Researcher: The surface our antibody Fv covers is a patch of strands and loops, rich in acidic residues and tyrosines, on a WG repeat-containing protein from Erysipelotrichia.

The target sequence is: MPVIVDSFNKNIYIGDKMVGYIGRNVLYINGHKFADISDDGIISYGEYEVGYVDDDNSIIIRDEEAGYIDGDGNFRFYNIKL

The starting design is: VH: QVQLQQPGAELVKPGASVKLSCKASGYTSTRSSIHWVKQRPGRGLEWIGRILLLSDITAYNEKFKSKATLQVDKPSSTAYMQLSSLTSEDSAVYYCARPIKVGGYYFGYWGQGTTLTVSS VL: QAVVTQESALTTSPGETVTLTCRSSTGAVTGDHDANWVQEKPDHLFTGLIGGTSNRMPGVPARFSGSLIGDKAALTITGGQTEDEAIYFCALRYEEVWVFGGGTKLTVL

Computed backbone of the complex, before any changes:
């Protein structure tokens, strides 16, 4: 199942701090477009594919586990650099 | 239905290593993960670590970083946990568990467990 | 490492409501701890009940519910049944790692 269907209009957190939200196929952080995310979970910075969401809702960016999608559909990034 | 197949028992000597397997069968995804859990009588459950089957990225409970090594064979959807330098404290039942695809359920499916006995 | 604490034992009766709690040594349990609840019945039969704090796993009876109450995660069994006698574990996420609680033995008399 596409993870993005469950995340539309959900929040983005770094740690417990809400920093943004998920629009239609777009991650918005601090009021700006941060990344695109396809319906099948591919994450892009501009024209570069840089990561993906796996079926276990782990968020992988540049071969590192950057966070996860919680049970409510929010994106939760670890307290590390995006 | 998803099933996680584990050997029922392993008997090993102190100081040796053992490699426990957890094979997913039924309808499964290569973008899945396998968690490993230790159970000793009266001590509850201890989370050992987890491996992502596609990326091979691991996470470990710090207590187990020098004891356990998680690996995956992607074509067979089989996860392995190697336990090294075995002592009597490693005698336990070891479970693998995996998420349900719907978010938030990380311990939805469980294997039957492998009973590891470390004895002289 | 964080310690996750549960009641060691609770007793209830058929038809009564009982609430099990799950406390984190690091502070209040929030949504980012992604609480999971697991039931262990005799012969090492483990069944996932709740994930994402409050989301019931498909096929789990509606009498099981998950929530945050005060600073803790909670599993509530509304109208408990004799078959609910089991050990219940919570697991809390701390970024990429998980910590299980010690488990609550629920007796239904």
């Amino acid at each position: 199942m596409p993870v993005i269907v469950d995340s539309f209009n959900k929040n983005i957190y770094i740690g417990d701090k809400m920093v943004g939200y998920i629009g239609r196929n777009v991650l918005y952080i601090n009021g700006h477009k941060f990344a695109d995310i396809s319906d099948d979970g591919i994450i892009s910075y501009g024209e570069y594919e840089v990561g993906y969401v796996d079926d276990d809702n782990s968020i992988i960016i540049r071969d590192e586990e950057a966070g996860y999608i919680d049970g409510d559909g929010n994106f939760r990034f670890y307290n590390i650099k995006l | 239905q998803v099933q996680l197949q584990q050997p029922g028992a392993e008997l090993v000597k102190p100081g040796a290593s053992v490699k426990l397997s957890c094979k997913a069968s039924g309808y499964t995804s290569t973008r899945s993960s396998i968690h490993w859990v230790k159970q000793r009588p009266g001590r509850g459950l201890e989370w050992i670590g987890r491996i992502l089957l596609l990326s091979d990225i691991t996470a470990y409970n710090e207590k187990f970083k020098s004891k356990a090594t998680l690996q995956v064979d992607k074509p067979s959807s089989t996860a392995y946990m190697q336990l090294s330098s075995l002592t009597s404290e490693d005698s336990a039942v070891y479970y693998c568990a995996r998420p349900i695809k719907v978010g938030g359920y990380y311990f939805g499916y469980w294997g039957q467990g492998t009973t590891l006995t470390v004895s002289s | 490492q964080a310690v996750v604490t549960q009641e060691s034992a609770l007793t209830t009766s058929p038809g009564e409501t009982v609430t099990l709690t799950c406390r984190s040594s690091t502070g209040a349990v929030t949504g980012d701890h992604d609480a999971n609840w697991v039931q262990e019945k005799p012969d090492h039969l483990f069944t996932g009940l709740i994930g994402g704090t409050s989301n019931r796993m498909p096929g789990v009876p509606a009498r099981f519910s998950g929530s945050l109450i005060g600073d803790k995660a909670a599993l509530t069994i509304t109208g408990g049944q004799t078959e609910d006698e089991a050990i219940y574990f919570c697991a809390l996420r701390y970024e990429e790692v998980w910590v299980f609680g010690g488990g609550t033995k629920l007796t239904v008399l």

Modeller: Every structure and binding effect here is a computed prediction, presumably a sensible guess, and none is measured. Numbering is sequential along each chain. Binder residues carry VH or VL, and the rest are the target's. Each step is compared with the parent, the best design so far.

Researcher: VH Tyr106 grazes Asp56, Asn57, Tyr68 and Ile69, while VL Arg93 lies against Tyr68 and hydrogen-bonds to Tyr78. Is VH Tyr106Arg with VL Arg93Thr an upgrade?

Modeller: No, it's a large predicted downgrade. No reliable pose emerges, and this step cannot divide the blame between the mutations.

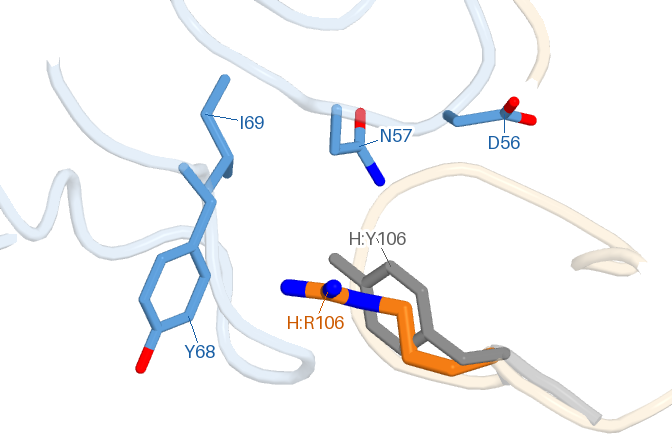
VH Tyr106Arg is laid onto the parent's pose, with the old side chain gray, the new one orange, and target Asp56, Asn57, Tyr68 and Ile69 blue. These views use one predicted model apiece and draw its polar contacts as dashes; the description keeps to bonds found in a majority of the models.

Researcher: VH Gly103, in CDR-H3, just brushes Asn57 and Gly71. Would one anticipate weaker binding from VH Gly103Arg?

Modeller: No, comparable binding is anticipated, so the parent stays. The arginine reaches Asp70, Gly71 and Gly73, while VL Asp34 leaves Tyr68. There seems to be room for it, but it forms no salt bridge.

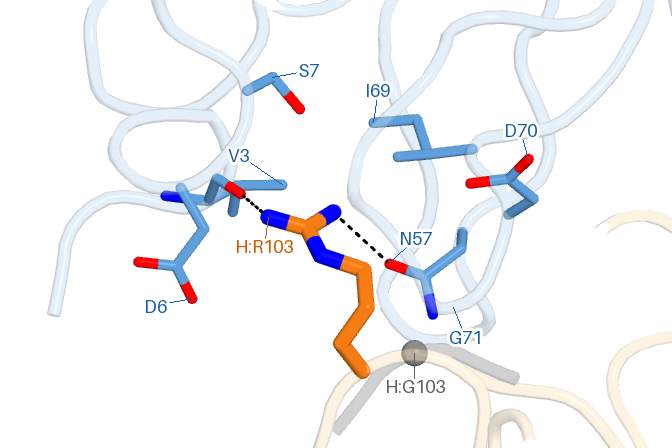
VH Gly103Arg is shown with target residues including Asn57, Asp70 and Gly71.

Researcher: Suppose the parent acquires only VL Arg93Met, replacing the arginine that meets Tyr68 and Tyr78. Which way would binding move?

Modeller: Sharply downward, in the prediction, with no dependable pose. Methionine is long but lacks arginine's charge and hydrogen-bond donors, which probably matter on this acidic surface.

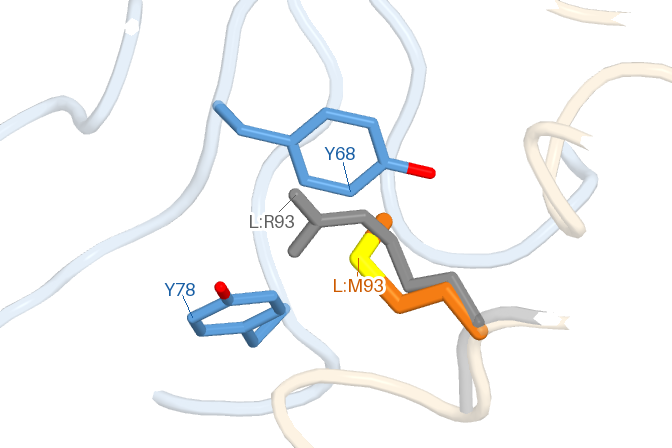
VL Arg93Met is overlaid on the parent's pose beside target Tyr68 and Tyr78.

Researcher: VH Ser29 hydrogen-bonds to Asp55, and VH Pro99 rests against Asp56. Estimate whether VH Ser29Leu with VH Pro99Asp improves, impairs or maintains binding.

Modeller: It is predicted to impair binding severely, and the pose is uncertain. Leucine cannot keep the hydroxyl's bond, and aspartate may repel Asp56. Either could be responsible.

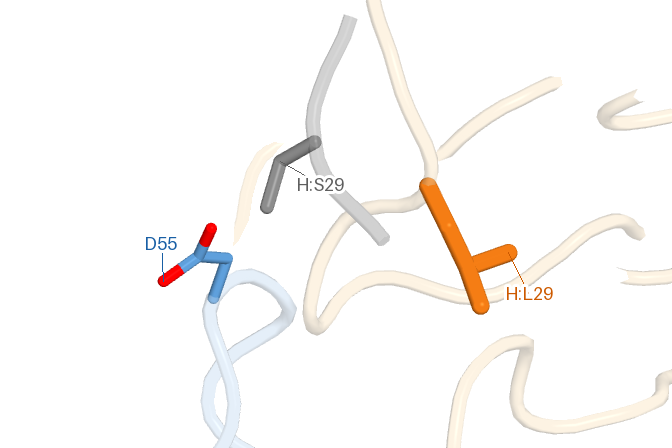
VH Ser29Leu is overlaid on the parent's pose beside target Asp55.

Researcher: VH Leu52, in CDR-H2, sits against Ser58. What happens if we go with VH Leu52Gln?

Modeller: Predicted binding gets much weaker. There is no trustworthy pose to inspect, but the position may need leucine's nonpolar, branched shape.

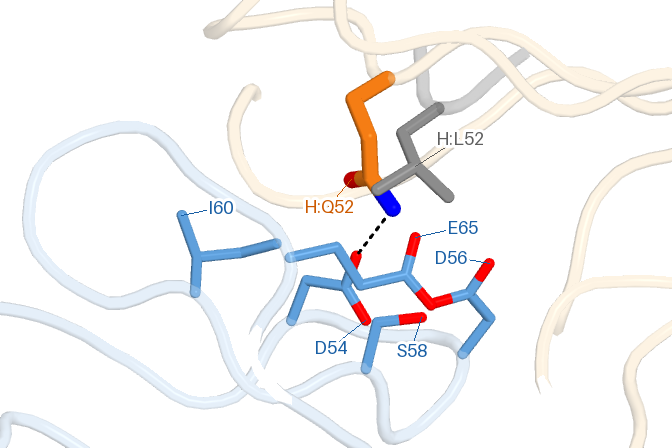
VH Leu52Gln appears with target Asp54, Asp56, Ser58, Ile60 and Glu65.

Researcher: If VH Tyr106Asn were the only difference, replacing the ring that skims Asp56, Asn57, Tyr68 and Ile69, would binding remain the same?

Modeller: No, it is expected to decrease, and the binder cannot be placed with confidence. Such light contacts don't explain the loss, though the ring might support CDR-H3's shape.

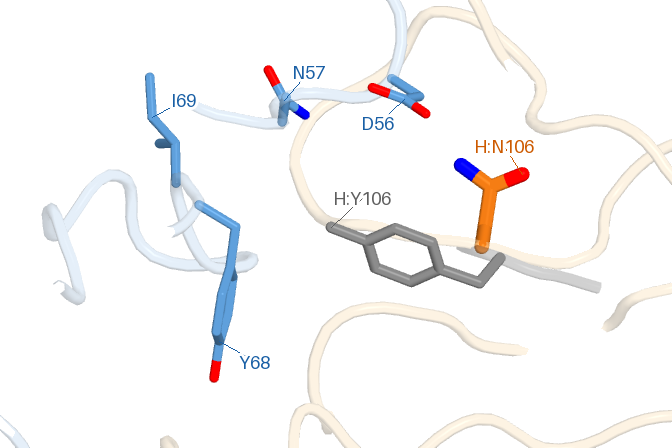
VH Tyr106Asn appears with target Asp56, Asn57, Tyr68 and Ile69.

Researcher: In CDR-H2, VH Arg50 forms a salt bridge with Glu65, and VH Ile57 leans on Ile60 and Glu64. Is VH Arg50His with VH Ile57Val an upgrade?

Modeller: No, it's a steep predicted downgrade, without a credible pose. Histidine is shorter and mostly neutral, and valine has less reach, so both contacts may suffer.

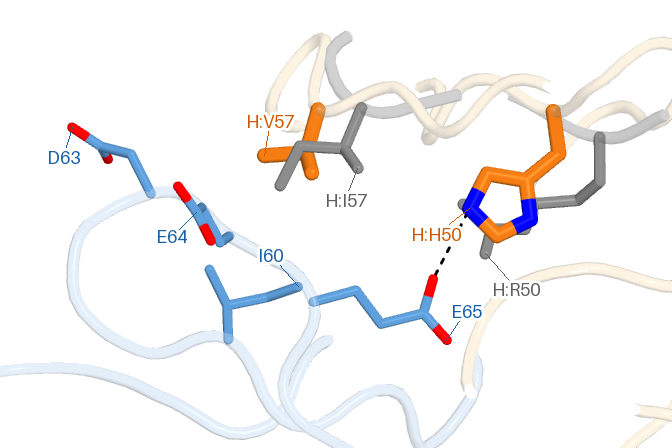
VH Arg50His and VH Ile57Val appear with target Ile60, Asp63, Glu64 and Glu65.

Researcher: VL Asp32, in CDR-L1, touches Arg76 and bonds to Tyr68 through its backbone. VL Glu96, in CDR-L3, lies against Tyr78. Would one anticipate weaker binding from VL Asp32Glu with VL Glu96Arg?

Modeller: No, much better binding is predicted, and this becomes the parent. VL Glu32 forms a salt bridge with Arg76, and VL Arg96 forms one with Glu65 while still touching Tyr78. The pose shifts, bringing VH His35, VH Arg50 and VH Leu52 onto Asp56, although VL Asp34 loses Tyr68 and VL Arg93 loses its bond to Tyr78. Better charge matching is the likely reason, but neither mutation can be credited alone.

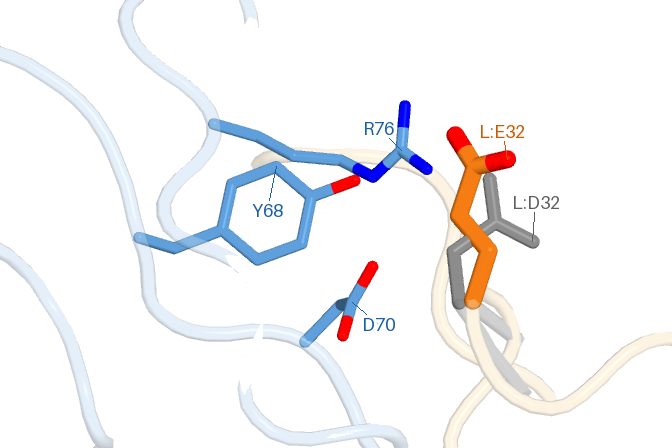
VL Asp32Glu appears with target Tyr68, Asp70 and Arg76, the old binder laid onto the new pose.

Researcher: VH Ile57 now contacts Ile60, Glu64 and Glu65. If the parent acquires VH Ile57Ser, which way would binding move?

Modeller: Downward, by prediction. Serine hydrogen-bonds to Glu64, and VL Arg96 gains a bond to the Glu65 backbone, but these apparently cannot replace isoleucine's nonpolar bulk.

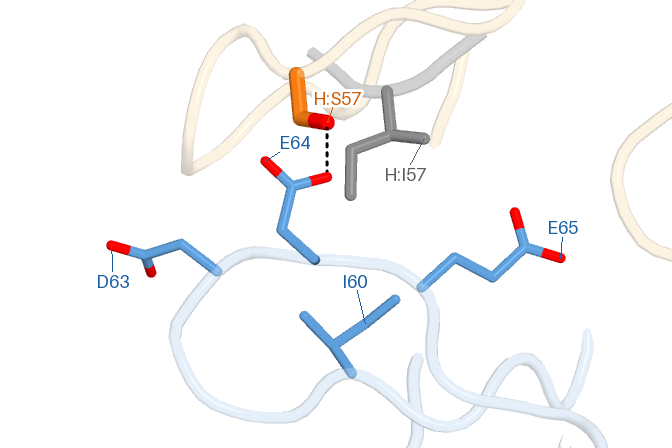
VH Ile57Ser is shown with target Ile60, Asp63, Glu64 and Glu65.

Researcher: Take that same isoleucine and the glutamate paired with Arg76. What is your estimate for VH Ile57Val with VL Glu32Asp?

Modeller: It likely impairs modelled binding. Valine only grazes Asp63 and Glu65. The aspartate keeps the Arg76 bridge and bonds to Tyr68, but sits near the similarly charged Asp70. Lost packing, repulsion or both could be the cause.

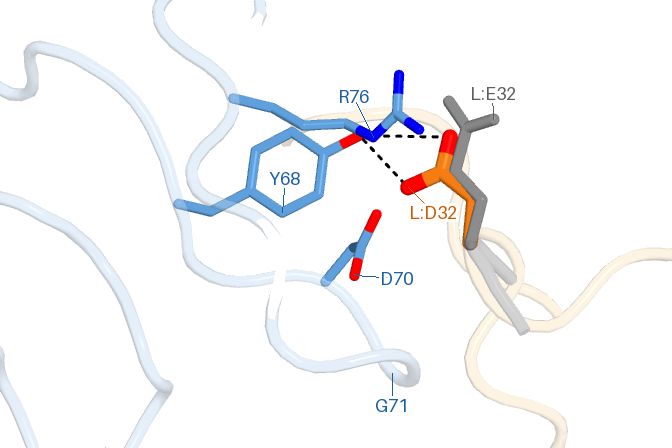
VL Glu32Asp is shown with target Tyr68, Asp70, Gly71 and Arg76.

Researcher: VH Gly104, in CDR-H3, scarcely reaches Asn57. What happens with VH Gly104Ser?

Modeller: Predicted binding is roughly unchanged, and the parent stays. Serine meets Asn57 just as lightly, and VH Val102 loses contact with Met1 at little apparent cost.

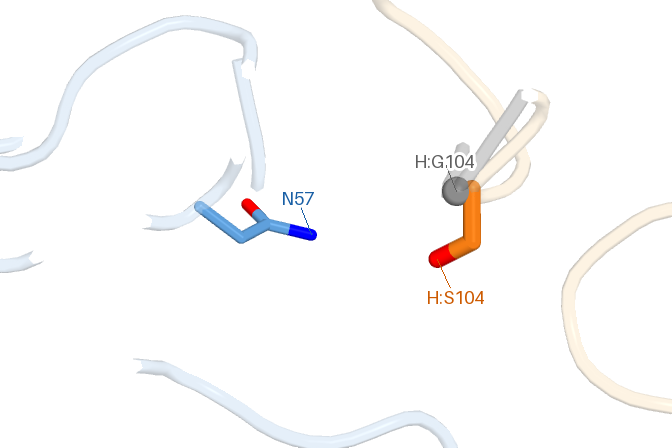
VH Gly104Ser is shown beside target Asn57.

Researcher: VH Arg31, in CDR-H1, bonds to the backbones of Asp40, Val53 and Asp55 and lies against Tyr52 and Asp54. VH Arg50 bridges Asp56 and Glu65. If VH Arg31Asn and VH Arg50His were the only differences, would binding remain the same?

Modeller: No, a large decrease is predicted. Asparagine hydrogen-bonds to Asp55 and histidine to Glu65, but the pose shifts, and VH Ser33, VH His35 and VH Leu52 lose contacts with Asp56. Giving up these positive charges together probably loosens the hold on the acidic loop.

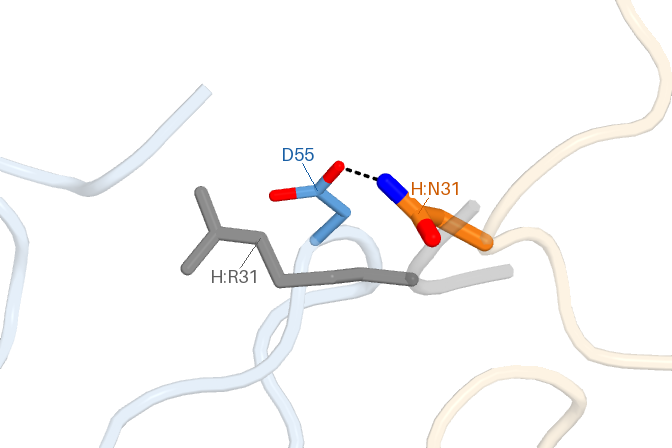
VH Arg31Asn appears with target Asp55, the old binder laid onto the new pose.

Researcher: VL Gly31 shares a backbone hydrogen bond with Gly71. Is VL Gly31Phe an upgrade?

Modeller: No, it's a predicted sideways move and isn't kept. The ring rests on Asp72 and the backbone bond goes, while VL Glu32 gains a bond to Tyr68 and VL Asp34 one to Gly71. The gains and losses seem to cancel.

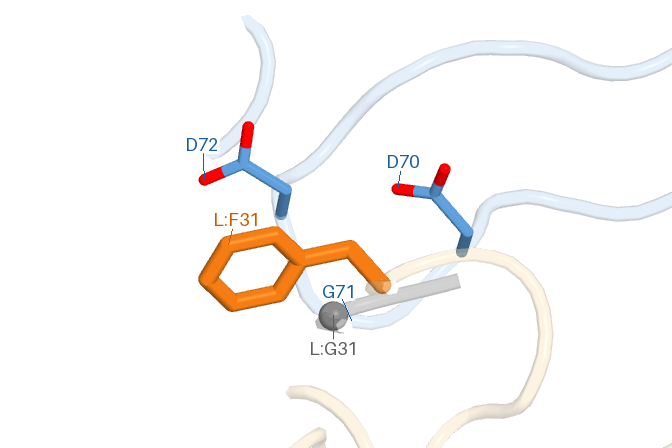
VL Gly31Phe is shown with target Asp70, Gly71 and Asp72.

Researcher: VH Arg50 pairs with Asp56 and Glu65, and VL Arg96 pairs with Glu65 and touches Tyr78. Would one anticipate weaker binding from VH Arg50Lys with VL Arg96Leu?

Modeller: Yes, far weaker binding is anticipated. Lysine bridges only to Glu65, and leucine keeps the packing without the charge. VH Ser33, VH His35 and VH Leu52 lose Asp56 contacts, though VH Pro99 gains one. The missing salt bridges plausibly matter, in unknown shares.

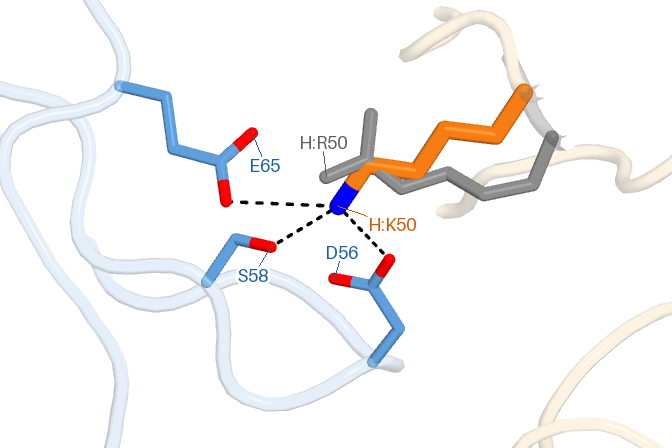
VH Arg50Lys is shown with target Asp56, Ser58 and Glu65.

Researcher: VL Asp34, in CDR-L1, sits against Gly71. Supposing the parent acquires VL Asp34Ser, which way would binding move?

Modeller: Upward, the prediction says, and this becomes the parent. Serine hardly meets Gly71, but VL Glu32 gains a backbone bond to Tyr68 and VL Arg93 bonds to Ser58, while VH Arg31 loses its Val53 bond. A smaller, neutral residue may let its neighbours settle against the acidic surface.

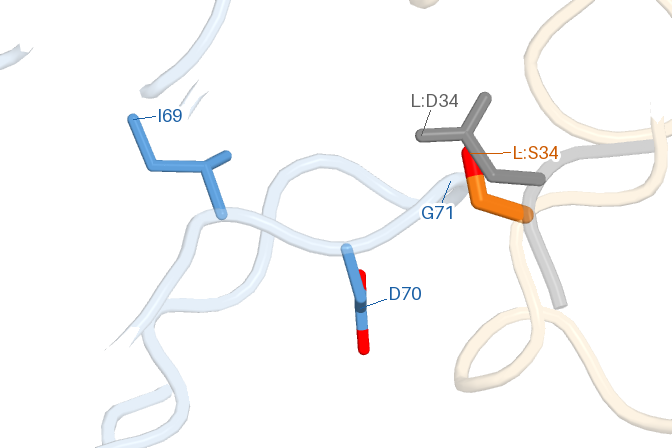
VL Asp34Ser appears with target Ile69, Asp70 and Gly71.

Researcher: VH Gly104 still only brushes Asn57. Estimate the effect of VH Gly104Ser on this parent.

Modeller: It likely maintains predicted binding and isn't carried forward. Serine now hydrogen-bonds to Asn57, and VH Arg31 regains Val53. Such bonds may merely replace bonds to water.

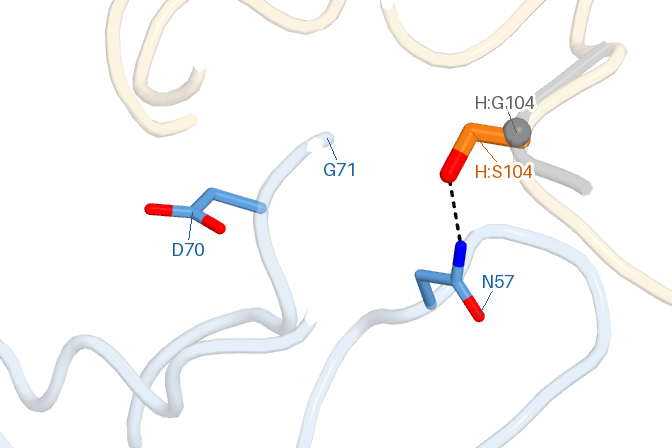
VH Gly104Ser appears with target Asn57, Asp70 and Gly71.

Researcher: VL Ser34 makes only glancing contact with Gly71. What happens if we go with VL Ser34Gln?

Modeller: Computed binding gets much weaker. Glutamine presses against Tyr68 and Asp70 and bonds to the Ile69 backbone, but VH Ser33 loses its packing against Asp56. Since glutamine is also neutral, size probably matters here, with extra bulk disturbing the fit elsewhere.

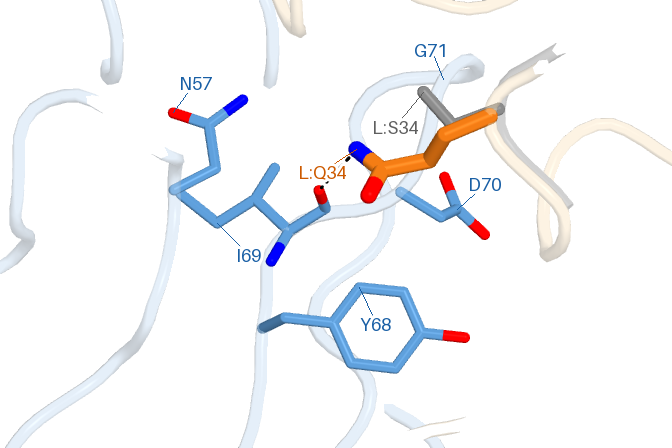
VL Ser34Gln appears with target residues including Tyr68, Ile69 and Asp70.

Researcher: Which design comes out best overall?

Modeller: The one carrying VL Asp32Glu, VL Asp34Ser and VL Glu96Arg. It has a confidently modelled interface and is predicted to bind far better than the start.

Its sequence is: VH: QVQLQQPGAELVKPGASVKLSCKASGYTSTRSSIHWVKQRPGRGLEWIGRILLLSDITAYNEKFKSKATLQVDKPSSTAYMQLSSLTSEDSAVYYCARPIKVGGYYFGYWGQGTTLTVSS VL: QAVVTQESALTTSPGETVTLTCRSSTGAVTGEHSANWVQEKPDHLFTGLIGGTSNRMPGVPARFSGSLIGDKAALTITGGQTEDEAIYFCALRYERVWVFGGGTKLTVL

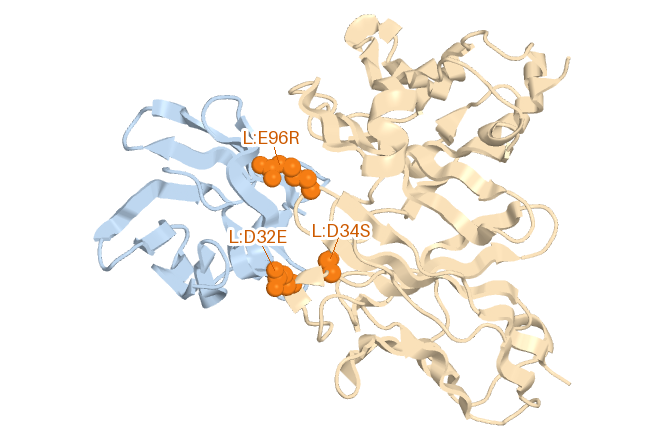
The whole complex shows the target in pale blue, the binder in pale orange, and side chains differing from the start as orange spheres.

Researcher: What does this target want from a binder?

Modeller: The predictions favor arginines around its acidic residues. In the best design, VH Arg50 and VL Arg93 pair with Asp56, which also takes hydrogen bonds from VH Ser33 and VH His35. VH Arg50 and VL Arg96 pair with Glu65, VH Arg31 lies along Asp54 and Asp55, and VL Glu32 answers the target's Arg76. Of these binder positions, only VL 93 is mutated on its own, so the case for the others is less direct.

They also favor nonpolar bulk at VH Leu52 and VH Ile57, the ring of VH Tyr106, and a small, neutral side chain at VL 34. The substitutions at VH 103, VH 104 and VL 31 are tolerated without benefit. The predictions argue against removing the interface arginines, trading nonpolar packing for polar groups, crowding acids against the target's own, or adding contacts at the expense of the hold on Asp56.